Student: Here are the sequences of a DUF4833 domain-containing protein from Bacteroidota and a 66-residue minibinder.

Target: MNFLLSIWLVTMAMAPVREAPKAEPCECTIGNQFPTPPKDQGSLFYIQRTPNTNTIMYDVNLDRGVPNEEEPVRVYWLRYGENGQKEDLSYIQRHYAYGIKSRKLENNTFELRFVSYKKLPFYLSRSARDNRYHILATVNGKQIEVSRVFLQIEGGSFWLPNVVCAQVKGVDPVSGKEVIQSFKP

Starting design: NSHKTKEQLKSAQEQMKELLAKNGLADEDLLSGSKSEDKLSPETLKEFDSLAKKIQKLLDEMEEQQ

Here is the predicted structure of the unmutated complex.
Amino acid sequence: MNFLLSIWLVTMAMAPVREAPKAEPCECTIGNQFPTPPKDQGSLFYIQRTPNTNTIMYDVNLDRGVPNEEEPVRVYWLRYGENGQKEDLSYIQRHYAYGIKSRKLENNTFELRFVSYKKLPFYLSRSARDNRYHILATVNGKQIEVSRVFLQIEGGSFWLPNVVCAQVKGVDPVSGKEVIQSFKP
Amino acid sequence: NSHKTKEQLKSAQEQMKELLAKNGLADEDLLSGSKSEDKLSPETLKEFDSLAKKIQKLLDEMEEQQ
Repeated sequence: MNFLLSIWLVTMAMAPVREAPKAEPCECTIGNQFPTPPKDQGSLFYIQRTPNTNTIMYDVNLDRGVPNEEEPVRVYWLRYGENGQKEDLSYIQRHYAYGIKSRKLENNTFELRFVSYKKLPFYLSRSARDNRYHILATVNGKQIEVSRVFLQIEGGSFWLPNVVCAQVKGVDPVSGKEVIQSFKP
Repeated sequence: NSHKTKEQLKSAQEQMKELLAKNGLADEDLLSGSKSEDKLSPETLKEFDSLAKKIQKLLDEMEEQQ
């Protein structure tokens, strides 16, 4: 236990390399029409997944124009499976499914990881082009300014859901063209 | 070794499913957000956290054995 933890910390501290997940080809099948959530100045991206349209929203949490160091991203439901109302994540959902672990970098940039999927780092930083905060990830060797993540889940358990396909949608941060990448997590 | 770890993982997952069911929750409802309220007692949250940590430890052990 302590030895493995020490190895992990040293590896992460000495030379972290942005690591794209090894991708297996997959195709997400869309079973239901999903609503597009409203987008404002603080919006980063959202997650949708089968079997319902309830949507997890990820917004930047700014204090005086910079991300809050303890909670740089706010995460909450829009429950489109009911009336679209905003609702907090439960303790279990936050700590074991949809929550974010963050590590502050220089210049108000953060390395982020989902508590439930640590293989895909993503980064919160401000773009000089539009002075907005964005999420950047690299999927299948392509850099994406992320707007949507879609998970096709077909069974499994709470701790080990069977995610048959994950789709990341956004734009190429240089060209502005739409990018869609899929992988099996 | 990996057979023993897989059996322990299966047992812990079954215990987790039972714990959630005793509290009126299904795994899929929790993941999908299909229930709007999920207020568990502090004692139940402690039990859940203990099982979740056990499952994570077993998953880490399986990964190391590959």

How does the binder sit?

Tutor: Its helix 2 lies against the target's F158 and Q93, helix 4 runs across Y91, I92, Y96, W159 and L160, and the backbone at binder positions 32 to 34 hydrogen-bonds to R49, N52, N54 and R79. Every structure and outcome here is computed, not measured.

Student: The first step makes two binder substitutions, S32F and L59I. S32's backbone bonds to the target's R49, N52 and N54, and L59 rests on L160. What do they do to the predicted strength of the complex?

Tutor: Nothing notable, so the start remains the working design. F32 lies against P51 and keeps only the N54 bond, perhaps an even trade. I59 still meets L160.

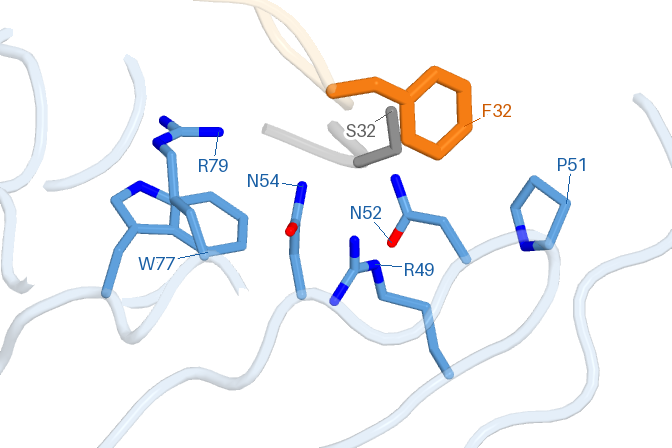
S32F, with the old side chain gray, the new one orange and target residues, including R49, P51, N52 and N54, blue. These views use one predicted model apiece and draw its polar contacts as dashes; the text counts only contacts that most of the models share.

Student: Binder A52 sits against target Y96 and W159, while Q56 has no steady contact. Can an A52K, Q56I variant out-bind the working design?

Tutor: No, it is predicted to fall short, with no reliable placement. A long, charged lysine may not fit against those rings, though either substitution could be responsible.

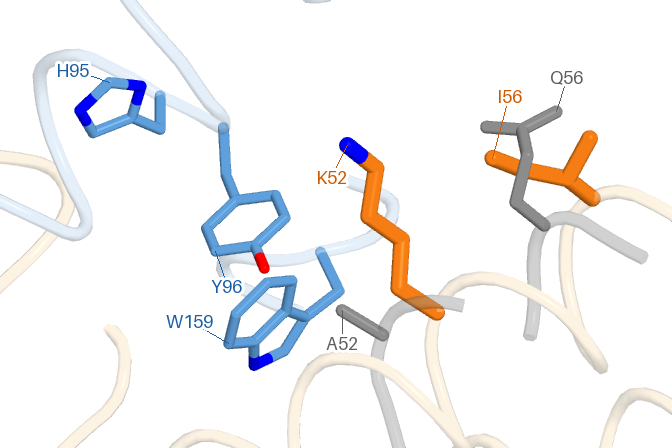
A52K and Q56I with target H95, Y96 and W159.

Student: Binder L30 touches target I92, Q93 and F158, and its backbone bonds to Q93. Does L30N make a better binder?

Tutor: No, a worse one by prediction, and its position is uncertain. A polar amide is probably a poor replacement for leucine against that greasy surface.

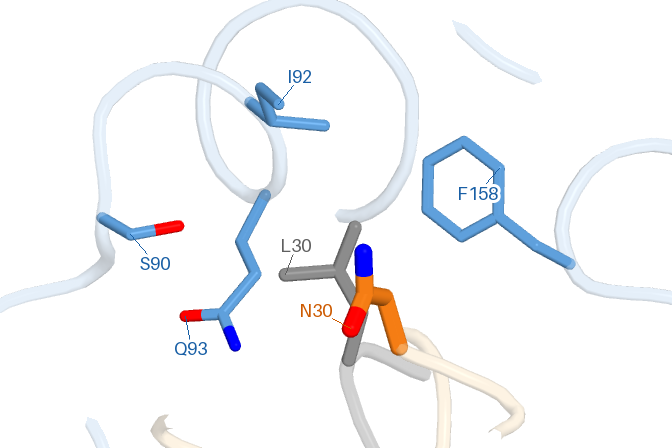
L30N with target I92, Q93 and F158.

Student: Binder E28 makes no lasting contact. Is E28D predicted to improve on the working design?

Tutor: No, it is roughly equal. D28 also stays clear of the target, and a new bond from binder S36 to target E87 brings no evident benefit.

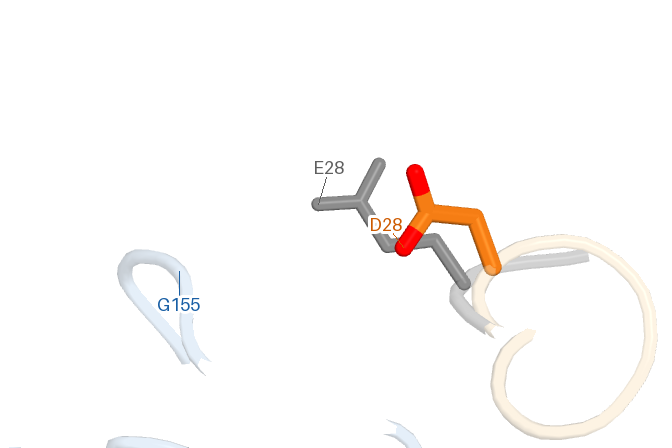
E28D with target G155.

Student: Binder L31 leans on target F158, with a backbone bond to Y98. What does L31A do to the modelled strength?

Tutor: Strengthens it, and this becomes the working design. Alanine keeps both contacts, while binder E28 reaches P51 and binder E37 bonds to Y91's backbone. The smaller side chain may let the binder settle more comfortably.

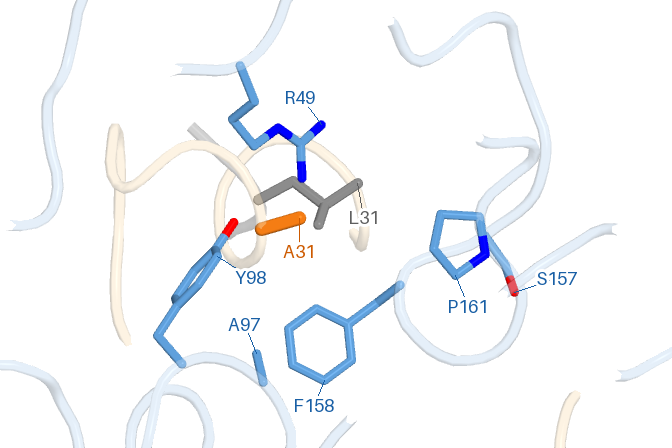
L31A with target Y98 and F158.

Student: Binder L59 rests on target L160. Can L59I alone out-bind the working design?

Tutor: No, the prediction is a tie. Isoleucine, similarly sized and nonpolar, keeps that contact. Backbone bonds around binder positions 32 to 34 reshuffle without net gain.

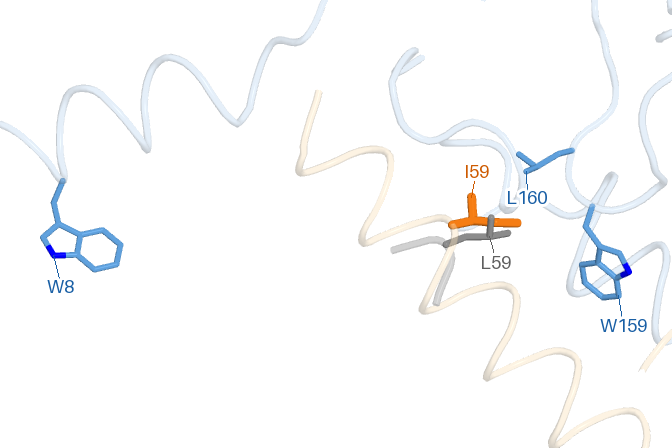
L59I with target W159 and L160.

Student: Binder L45 no longer touches the target consistently. Does L45M make a better binder?

Tutor: Yes, it is predicted to, and it carries forward. M45 lies against target Y91 and I92, probably because its longer, flexible chain spans the gap. Nearby bonds also rearrange, with binder G33 turning from R79 to Q93.

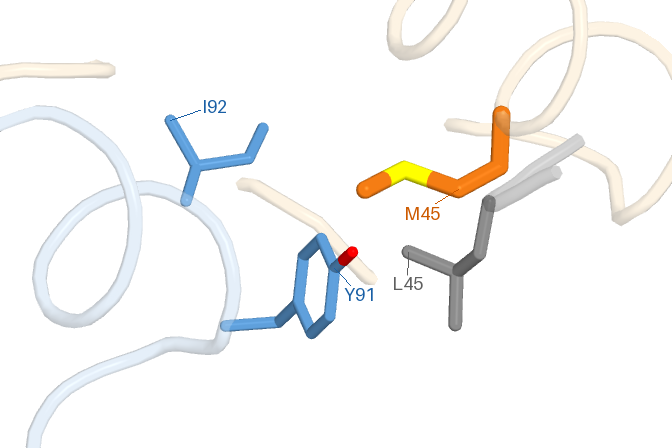
L45M with target Y91 and I92.

Student: Binder S32 now bonds to target N52 and N54, and through its backbone to R79. Binder D49 bonds to Y91 and Y96. Is S32E with D49E a predicted improvement?

Tutor: Yes, and both join the working design. E32 keeps those bonds and adds salt bridges to R49 and R79, while binder E28 gives up its contacts with R49, P51 and N52. E49 holds both tyrosines and also presses against Y91. An acid between arginines is an appealing explanation, but neither substitution is tested alone.

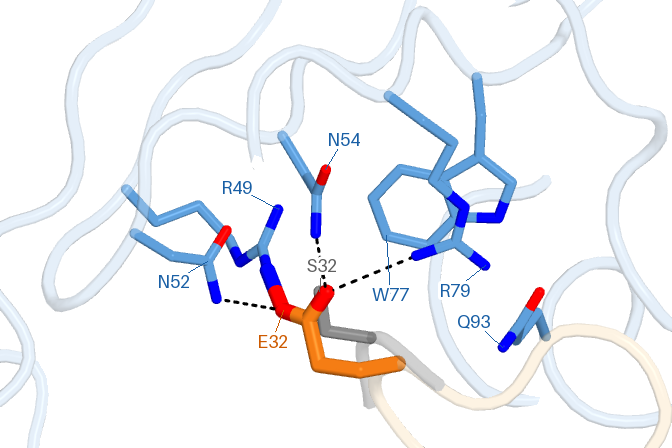
S32E with target R49, N52, N54 and R79.

Student: Binder L9 only grazes target L160. What does L9I do to the computed strength?

Tutor: Nothing notable. I9 has no steady contact, suggesting a peripheral position. Binder Q13 meets W159 and binder M62 meets L160, without tipping the balance.

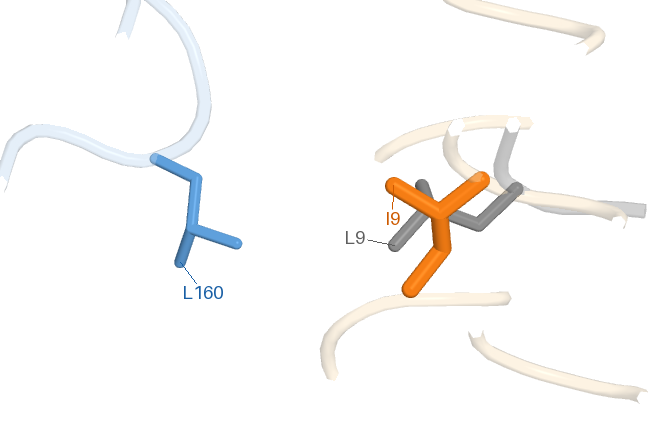
L9I with target L160.

Student: Binder L30 still lies on target F158, with its backbone bonded to Q93. Can L30T out-bind the working design?

Tutor: No, it is predicted to fall far short. The binder adopts a different pose, with no regular contact from T30. Like asparagine, threonine is smaller and more polar, so leucine's nonpolar bulk seems to anchor helix 2.

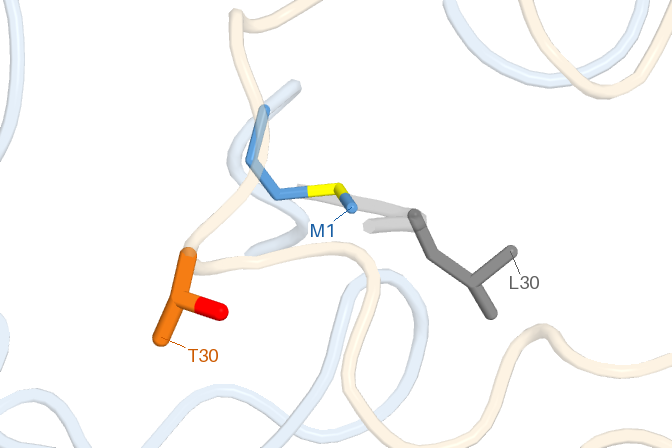
L30T, with the old binder laid onto the new pose and target M1 drawn.

Student: Binder Q56 now touches target Y96. Does Q56M make a better binder?

Tutor: No, it is no different in the prediction. M56 reaches W159 as well as Y96, so an added contact need not help.

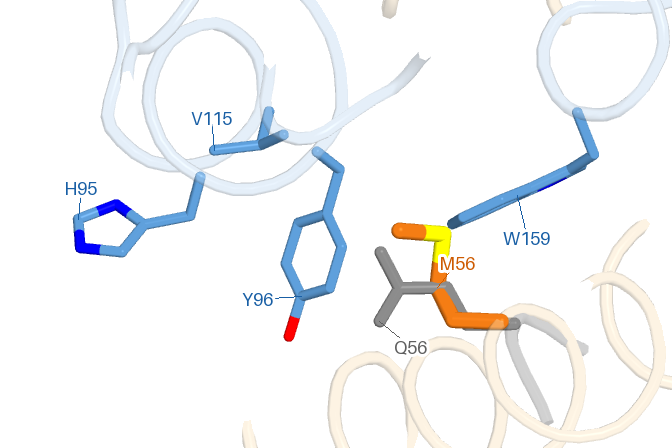
Q56M with target Y96 and W159.

Student: Binder L59 sits on target L160, and D60 brushes K118. Is L59W with D60H a predicted improvement?

Tutor: No, a large step backward. W59 still meets L160, while H60 has no stable partner. Tryptophan may crowd the site, or removing an acid near lysine may hurt; the two cannot be separated.

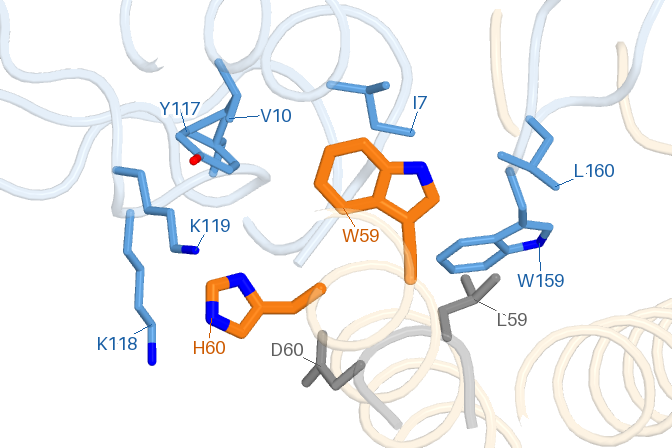
L59W and D60H with target K118, W159 and L160.

Student: What about L59Q with E63M? Binder L59 contacts target L160, and E63 lies along K119. What happens to the predicted strength?

Tutor: It weakens. Q59 swaps the L160 contact for a bond to W159's backbone, and M63 touches Y117 and K119. Losing nonpolar packing, or another acid near lysine, could explain it.

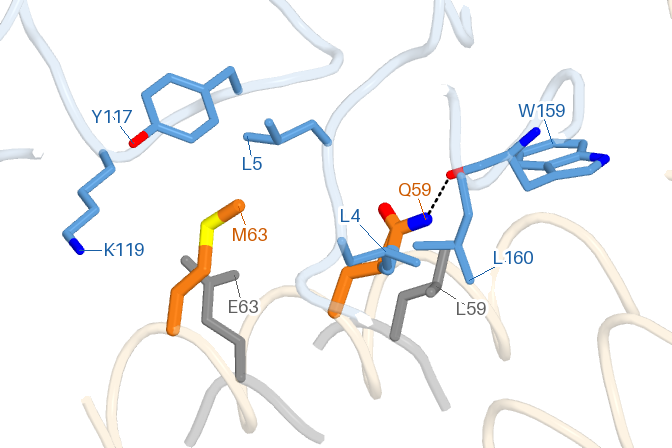
E63M and L59Q with target Y117, K119, W159 and L160.

Student: Binder L9 skims target L160, and F48 contacts I92, Y96 and W159. Can L9Q with F48L out-bind the working design?

Tutor: No, it ties in the prediction. Q9 still skims L160, and L48 keeps only I92. Binder M16 loses W159 and D27 loses F158, but binder Q13, S34 and K53 gain contacts with W159, R79 and Y96 respectively, which may compensate.

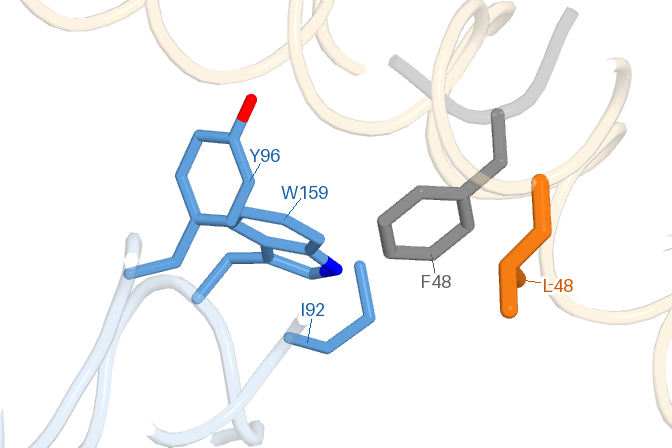
F48L with target I92, Y96 and W159.

Student: Binder Q13 bonds to target S157, and G33's backbone to Q93. Does Q13E with G33N make a better binder?

Tutor: Yes, it is expected to, and both are kept. E13 retains the S157 bond, while N33 only lightly meets R79 and Q93. Binder S34 gains bonds to W77, R79 and Q93. Asparagine might steady that loop, but the credit belongs to the pair.

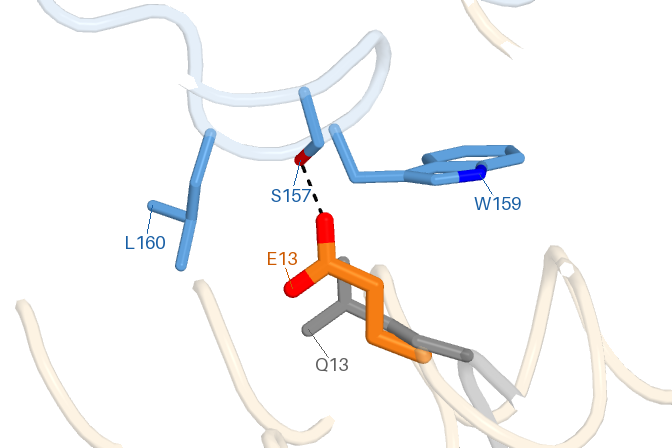
Q13E with target S157, W159 and L160.

Student: Which design is best overall?

Tutor: That last one, carrying Q13E, L31A, S32E, G33N, L45M and D49E. It is predicted to bind far better than the start, with a confidently modelled interface.

Final design: NSHKTKEQLKSAEEQMKELLAKNGLADEDLAENSKSEDKLSPETMKEFESLAKKIQKLLDEMEEQQ

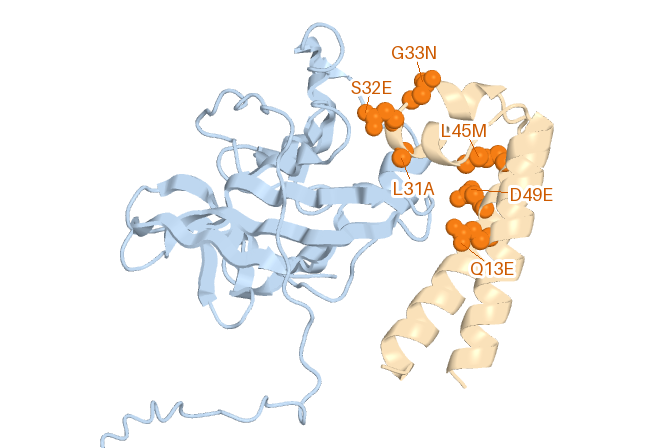
The final complex, with the target pale blue, the binder pale orange and side chains that differ from the start as orange spheres.

Student: So what does this target want from a binder?

Tutor: The predictions favor nonpolar side chains against its exposed hydrophobic residues: binder leucine 30 and a small alanine 31 on F158, and methionine 45 on Y91 and I92. Binder F48, A52 and I55 cover W159, though leucine appears tolerable at 48.

Around these, the best design places polar partners: binder E32 between R49 and R79, S34 beside W77, R79, E87 and Q93, E37 along S90 to I92, and E49 at Y91 and Y96. Binder D60 and E63 face K118 and K119.

The clearest thing to avoid is a smaller, polar residue at binder position 30. With less certainty, because they come from paired substitutions, the predictions also disfavor lysine at 52, tryptophan or glutamine at 59, and removing the acids at 60 and 63.